The starting design is an antibody Fv set against a DUF5067 domain-containing protein from Enterococcus faecalis, with its heavy-chain CDR3 over a target loop and the other CDRs gripping on either side. All structures and effects here come from a structural model, so they are plausible predictions that no experiment has checked.

Target: MTVPDGVLKITEFQKGTSFDGKPIFYVLFDLTNNTKEAQDVQMLYSSFVSVSQNTGDTTEDLTYGIVNDSPIKDRIDMLNKKVNPGATVQAAYPYEFADETKPVTFTFRDSMFSMGDPIAVEEITIK

Starting design: VH: EVQLVESGGGLVQPGGSLRLSCAASGYTLGDFDIHWVRQAPGKGLEWIGGIDPKYGETIFSPKFKGRFTISADTSKNTAYLQMNSLRAEDTAVYYCARSVNSRLFPYWGQGTLVTVSS VL: DIQMTQSPSSLSASVGDRVTITCRASSSIFDGYLHWYQQKPGKAPKLLIYSTSKVPSGVPSRFSGSRSGTDFTLTISSLQPEDFATYYCQQSFKGVTFGQGTKVEIK

Structure prediction before any mutation:
């Protein structure tokens, strides 16, 4: 996905468990900052992507998952850093499932704090 | 079982120095960040800072940057808080806590009391 | 820095009461970065609620969390004798900041 403020490339999904034993998935991605200032990686990612699940009765927005998974700690820690203008970083965003048996909906937007319609909506089954 | 045990607290004179230890067991120190949080008697919780023990990277609350340093020795599975130029307002119980990926603290030590008094 | 303003500073309540504690953030934070702790005298804080509304295993279902904008709320639906404690919110979105605490006392 390429938008005026950056490039987001989702490279992989992985499953895991939370610090509390609940089901988690990770979104591994490459993120390029095309703005004129250093940007918080998590803020820039979240400006492009929101994630939800339809659980049957409700649509649940998924939030940042809390994990003990040390094998990808460096990618998760990247969320706490800033990406400089023109630079690309490799990161991962953990989410706690609302329902592990159901697909996940990714909603993509084209700018930071965009109030307009999404540029894409994808429903993905995490395997 | 994950355990964190603080030690090294005690009575110290104003202007003095003290090093606190946080001994970790039940996991490998380098796998998770360690943070220090203090609580003055009858007061609330106050974050000091933390360390990624694998790389030695630290972060501090702006209030404490410069007077306090945080270090880790992965061979001893232990993190440290070095406190210098101590003042009476530094009197508190000092906790170490293990964070996970959001500076959430599911695991805390029991605390060690530091009293700064002439 | 993100300031966390807790209210009330203290309250008195009876067993069985519904208790609500509010924590206001000085700027917007994501749900995954707001947490609540319970602390009893002489003890370390204990994680009570994480990521605004998620309840760890072993925490009673009478505890719940929610938000409205920058106002985050901890609710105890029916106060029990063991719930008399001090409660802290914590943000971890930019550094770490705790609220000043709310002491819940027996009426």
């Amino acid at each position: 996905m390429t938008v005026p403020d950056g490039v987001l490339k989702i490279t992989e999904f992985q499953k895991g468990t939370s610090f509390d034993g609940k089901p988690i998935f990770y979104v591994l991605f490459d993120l390029t900052n095309n703005t004129k200032e250093a940007q918080d990686v998590q803020m820039l990612y979240s400006s492009f992507v929101s994630v939800s699940q339809n659980t049957g009765d409700t649509t649940e927005d998924l939030t940042y998952g809390i994990v003990n998974d040390s094998p990808i700690k460096d990618r998760i820690d990247m969320l706490n850093k800033k990406v400089n203008p023109g630079a690309t970083v490799q990161a991962a965003y953990p989410y706690e499932f609302a329902d592990e048996t159901k697909p996940v909906t990714f909603t993509f937007r084209d700018s930071m704090f965009s109030m307009g319609d999404p540029i894409a909506v994808e429903e993905i089954t995490i395997k | 079982e994950v355990q964190l045990v603080e030690s090294g607290g005690g009575l110290v004179q104003p202007g003095g120095s003290l090093r606190l230890s946080c001994a970790a067991s039940g996991y490998t120190l380098g796998d998770f960040d360690i943070h220090w949080v203090r609580q003055a008697p009858g007061k609330g919780l106050e974050w000091i800072g933390g360390i990624d023990p694998k790389y030695g990277e630290t972060i501090f609350s702006p209030k404490f940057k410069g007077r306090f340093t945080i270090s880790a020795d992965t061979s001893k599975n232990t993190a440290y808080l070095q406190m210098n130029s101590l003042r009476a307002e530094d009197t508190a119980v000092y906790y170490c806590a293990r964070s996970v990926n959001s500076r959430l603290f599911p695991y805390w030590g029991q605390g060690t009391l530091v009293t700064v008094s002439s | 820095d993100i300031q966390m303003t807790q209210s009330p500073s203290s309250l008195s309540a009876s067993v069985g009461d519904r208790v609500t504690i509010t924590c206001r953030a000085s700027s917007s934070i994501f749900d995954g970065y707001l947490h609540w702790y319970q602390q009893k005298p002489g003890k370390a804080p204990k994680l009570l609620i994480y990521s605004t509304s998620k309840v760890p295993s072993g925490v009673p279902s009478r505890f719940s969390g929610s938000r409205s904008g920058t106002d985050f709320t901890l609710t105890i639906s029916s106060l029990q004798p063991e719930d008399f404690a001090t409660y802290y919110c914590q943000q971890s979105f930019k550094g770490v900041t705790f609220g000043q605490g709310t002491k819940v006392e027996i009426k």

Binder residues carry the prefix H: or L:, and target residues carry none. Numbering is sequential along each chain rather than by an antibody scheme.

In the middle, H:N101 hydrogen-bonds into the Y64–V67 loop, while H:V100, H:L104 and L:Y50 cover a hydrophobic patch formed by F19 and I66. On one side, H:D33 and H:D52 form salt bridges with the helical K73. On the other, L:F30, L:Y33 and L:F93 meet the helix bearing Q42 and M43.

The first step is L:Y33N, and predicted binding is reduced. This CDR-L1 tyrosine hydrogen-bonds to Q42 and rests against both Q42 and Y64. Asparagine is polar too, but only grazes Q42, so it probably lacks the necessary reach and surface.

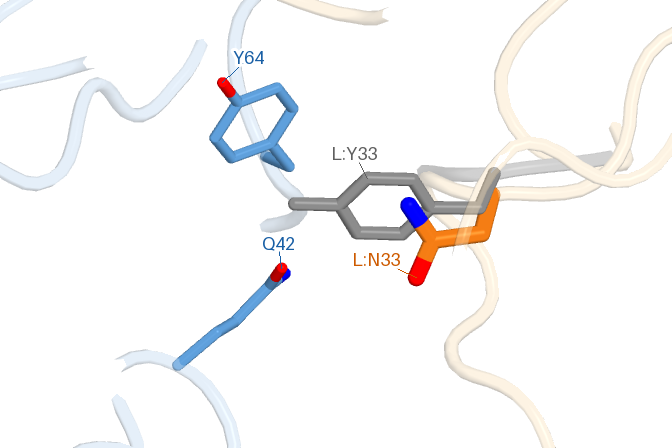
L:Y33N beside Q42 and Y64, with the old side chain gray, the new one orange and target residues blue. Throughout, dashed lines are the polar contacts of just the one model drawn; the text follows the consensus of the predictions, so the two can differ.

H:S102A is expected to enhance affinity greatly, and it becomes the running best. Both side chains sit against Y64 from CDR-H3, so the contacts do not explain the gain. Possibly a methyl group suits this aromatic neighbor better than a hydroxyl, which is costly to bury without a partner.

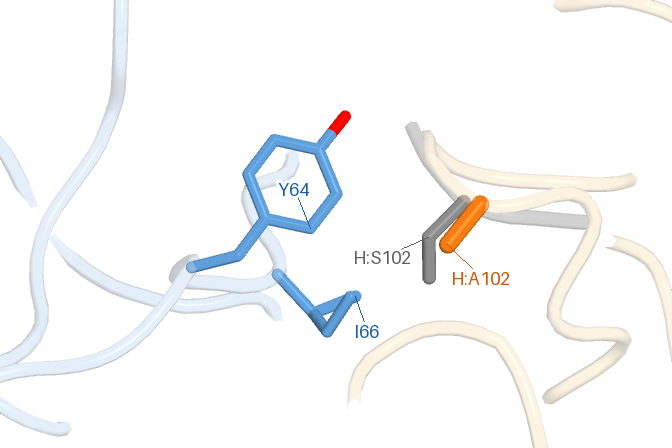
H:S102A with Y64 and I66.

With H:D33L+H:Y55K, predicted binding is sharply reduced. The model no longer places the antibody reliably, so the new contacts cannot be read. The pair removes the CDR-H1 salt bridge to K73 and the CDR-H2 tyrosine's hydrogen bond to D74. Trading an acid for leucine beside a lysine is a plausible culprit, but the substitutions are not separated here.

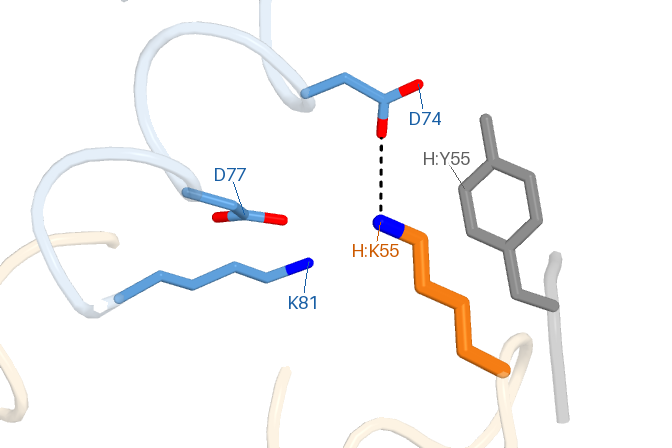
H:Y55K near D74, D77 and K81.

L:V55L leaves predicted binding essentially unchanged and is not kept. This CDR-L2 residue hydrogen-bonds to K22 through its backbone, which leucine does just as valine did.

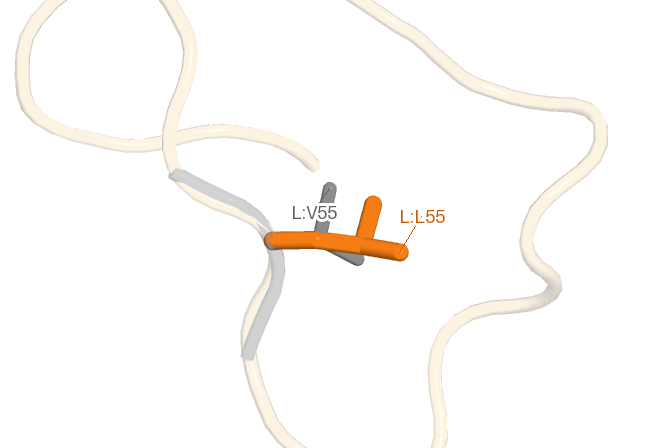
L:V55L, with no target residue close enough to draw.

Next, H:V100L+H:F105L is computed to be favorable, and both CDR-H3 substitutions join the running best. Valine at H:100 touches I66, whereas the longer leucine reaches F19 as well. H:105 has no lasting target contact either way. Elsewhere, H:P106 leaves F19 and H:E57 gains a salt bridge to K81. Better coverage of the hydrophobic patch is a reasonable explanation, although neither substitution is tested alone.

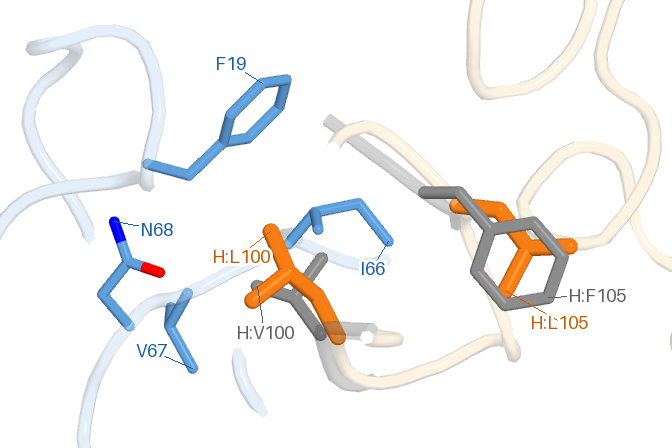
H:V100L+H:F105L with F19, I66, V67 and N68.

H:D31Y+L:Y33I is expected to reduce affinity substantially. The CDR-H1 aspartate lies against S70, while its replacement only brushes K73. In the running best, L:Y33 hydrogen-bonds to N80 as well as Q42 and leans on Y64, and isoleucine keeps none of this. A new salt bridge between L:K94 and D40 does not rescue the pair. Losing the tyrosine likely contributes, given the first step.

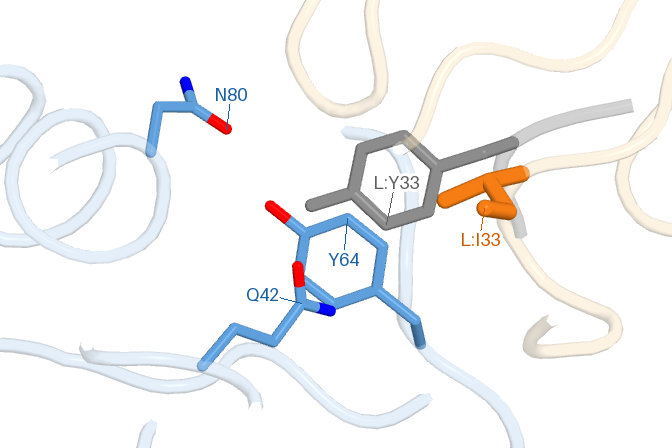
L:Y33I with Q42, Y64 and N80.

For L:F30M+L:S51H, the computed effect is unfavorable. The CDR-L1 phenylalanine spreads across Q42, M43 and S46, but methionine retains only Q42. Histidine in CDR-L2 gains a contact with T63, where serine just skimmed I66, and L:Y33 loses touch with Y64. A flat ring may cover the helix better than a flexible chain, though either substitution could be responsible.

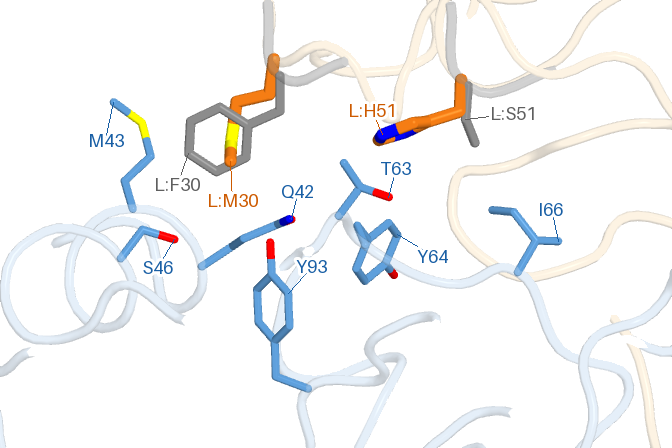
L:F30M+L:S51H among target residues including Q42, M43, S46 and T63.

Predicted binding falls steeply with H:N101F+L:Y33F, and the model finds no dependable arrangement for the complex. H:N101 normally hydrogen-bonds to Y64 and the backbone of G65 and V67, while nestling against I66 and I76. A phenylalanine side chain cannot make those bonds and needs more room. At L:33, it removes the hydroxyl that serves Q42 and N80. How the penalty divides between them is unknown.

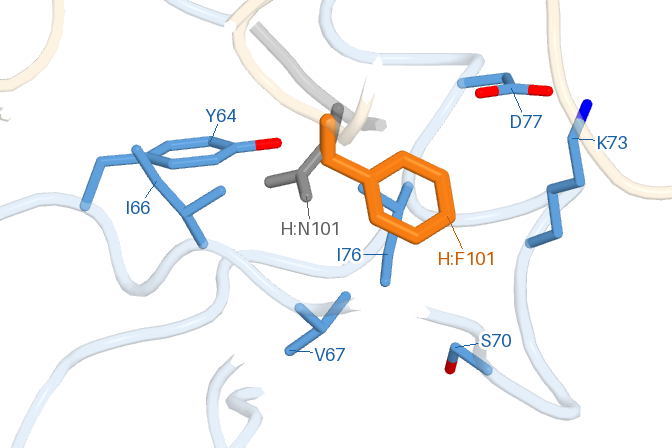
H:N101F surrounded by residues including Y64, I66, V67 and I76.

H:L104F is computed to be strongly unfavorable. Like leucine, the new CDR-H3 ring touches F19 and I66, but the framework residue L:L47 loses its contact with F19. That alone hardly explains so large an effect. The site may be too tightly shaped for a bigger, more rigid side chain.

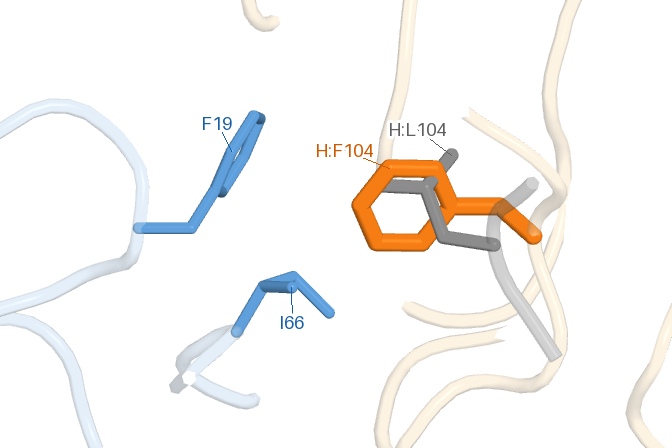
H:L104F against F19 and I66.

With L:Y50F, predicted binding stays about the same, as does the running best. The framework ring still meets F19 and now also touches D20 and I66. L:K54 gains a hydrogen bond to the Y64 backbone, while L:S57 loses its bonds to D20. These shifts may offset one another, and the tyrosine hydroxyl appears dispensable.

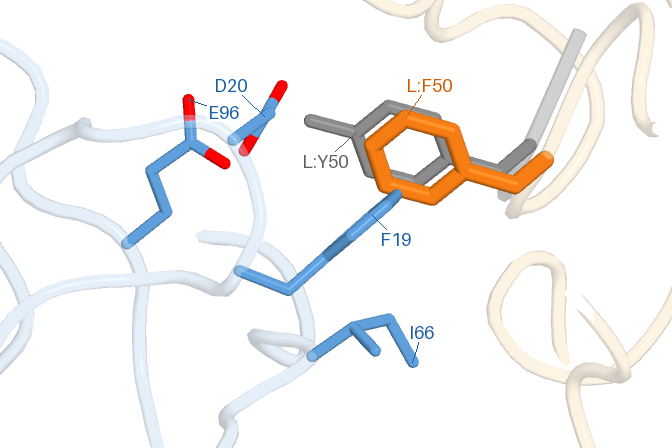
L:Y50F with F19, D20, I66 and E96.

L:F30S+L:S57H is expected to reduce affinity. Serine at L:30 gives up the contacts with Q42, M43 and S46, and histidine at L:57 in CDR-L2 gives up the hydrogen bonds to D20. Those bonds vanished in the previous step with no net predicted cost, which makes the missing ring the likelier cause.

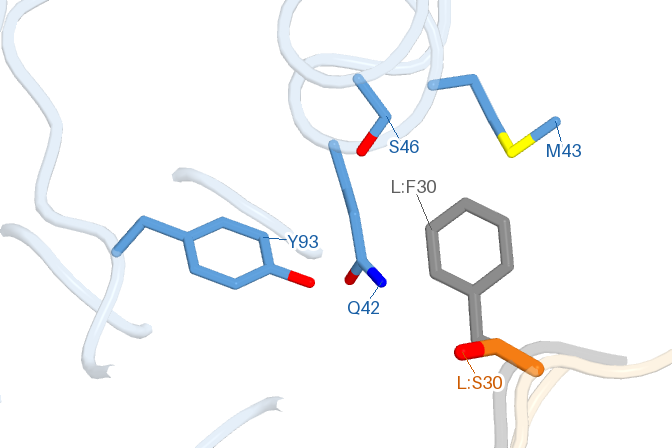
L:F30S beside the helical residues Q42, M43 and S46.

Combining H:L104I+L:Y33N reduces predicted binding by a large margin. Isoleucine keeps I66 but misses F19, asparagine again hardly reaches Q42, and the H:E57 bridge to K81 is lost. L:Y33N alone carried a smaller penalty, albeit in the starting design, so the branching close to the backbone at H:104 may add to the damage.

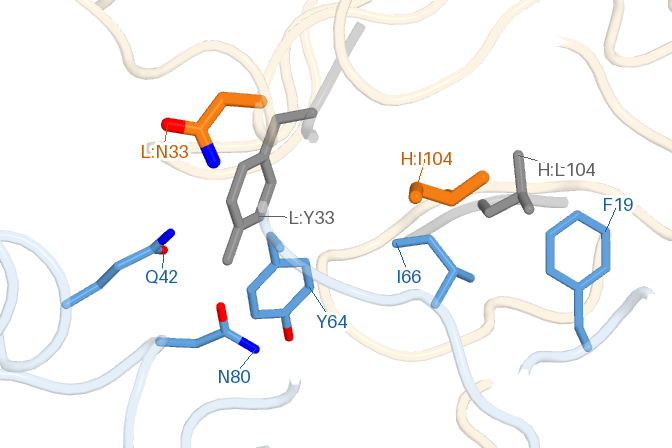
H:L104I+L:Y33N with F19, Q42, Y64, I66 and N80.

H:Y55G has no appreciable effect on predicted binding and is not carried forward. Glycine abandons both the hydrogen bond and the packing with D74, so these seem to contribute little. This points toward H:D33L in the earlier pair, although lysine at H:55 could have caused trouble of its own.

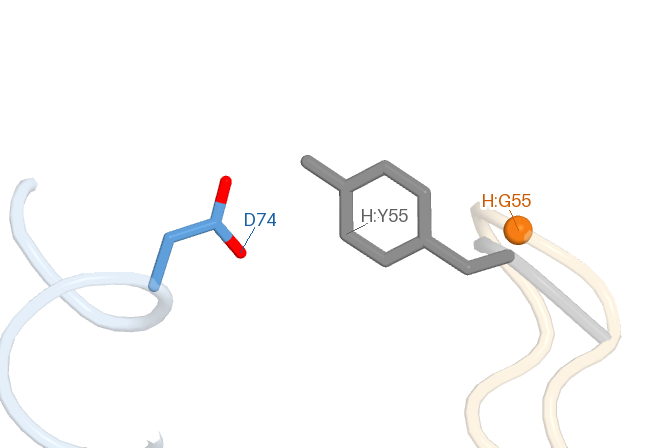
H:Y55G next to D74.

L:V55N is computed to be neutral, so valine stays. By now the valine only skirts D20, and asparagine makes similarly faint contact with D20 and K22. The H:E57 bridge to K81 disappears without an evident penalty, suggesting that it is minor.

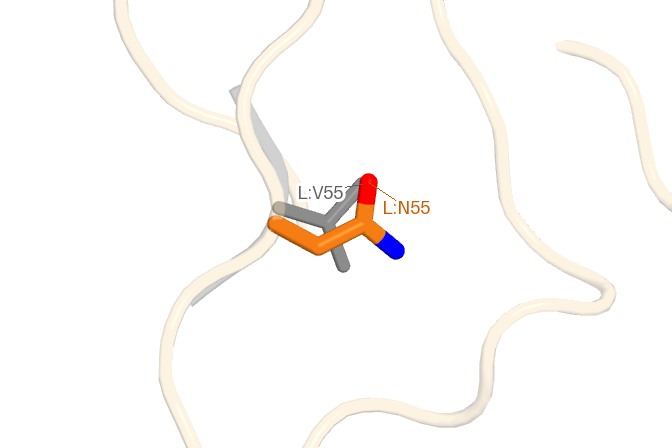
L:V55N, with no target residue within drawing range.

Predicted binding is improved by L:S92G+L:F93Y, which enters the running best. In CDR-L3, L:93 exchanges its contact with M43 for a hydrogen bond to D40, a natural partner for a tyrosine hydroxyl. L:92 makes no persistent target contact, though glycine could let the loop adjust. L:K54 gains a bond to the Y64 backbone, while the H:E57–K81 and H:A102–Y64 contacts lapse. The D40 bond may well help, but the credit belongs to the pair.

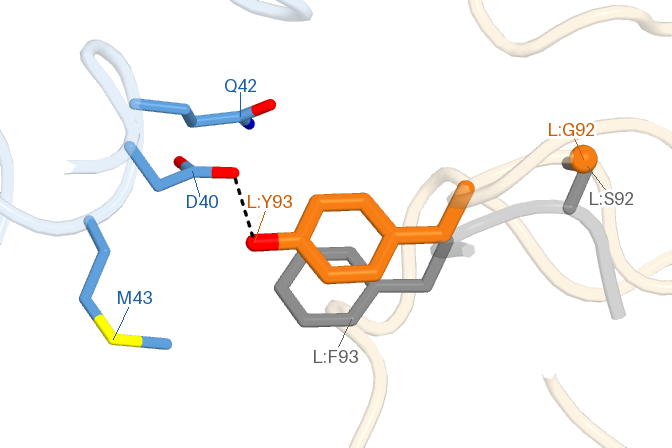
L:S92G+L:F93Y with D40, Q42 and M43.

The best design overall carries H:V100L+H:S102A+H:F105L+L:S92G+L:F93Y. Its interface is confidently modelled, and its predicted binding is greatly improved over the start.

Final design: VH: EVQLVESGGGLVQPGGSLRLSCAASGYTLGDFDIHWVRQAPGKGLEWIGGIDPKYGETIFSPKFKGRFTISADTSKNTAYLQMNSLRAEDTAVYYCARSLNARLLPYWGQGTLVTVSS VL: DIQMTQSPSSLSASVGDRVTITCRASSSIFDGYLHWYQQKPGKAPKLLIYSTSKVPSGVPSRFSGSRSGTDFTLTISSLQPEDFATYYCQQGYKGVTFGQGTKVEIK

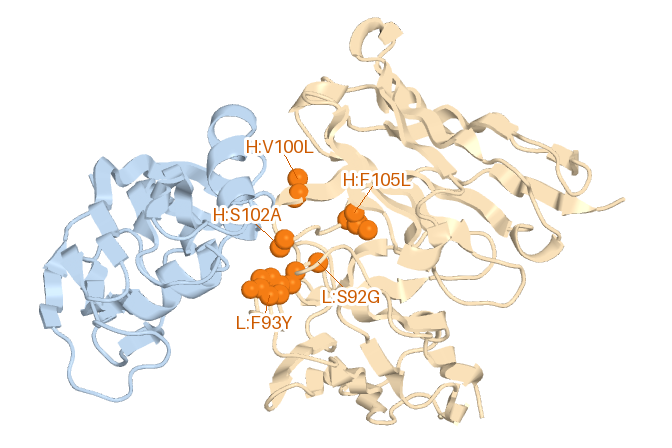
The whole final complex, with the target pale blue, the binder pale orange and side chains that differ from the start as orange spheres.

For this target, the predictions favor closely fitted aliphatic side chains over F19 and I66, with leucine at H:100 and H:104 and an aromatic ring at L:50. Along the Y64 loop, they favor alanine at H:102 and keeping the hydrogen-bonding asparagine at H:101. Around the Q42 helix, they favor tyrosine at L:33, phenylalanine at L:30, and tyrosine at L:93 paired with glycine at L:92. The acids facing K73 look worth retaining, while H:55 and L:55 appear tolerant. The support for H:33, H:100, H:101, L:30 and the CDR-L3 positions comes only from paired substitutions. What the predictions disfavor is extra bulk at H:104, smaller side chains at L:33 and, less certainly, hydrophobic replacements for the polar anchors H:D33 and H:N101.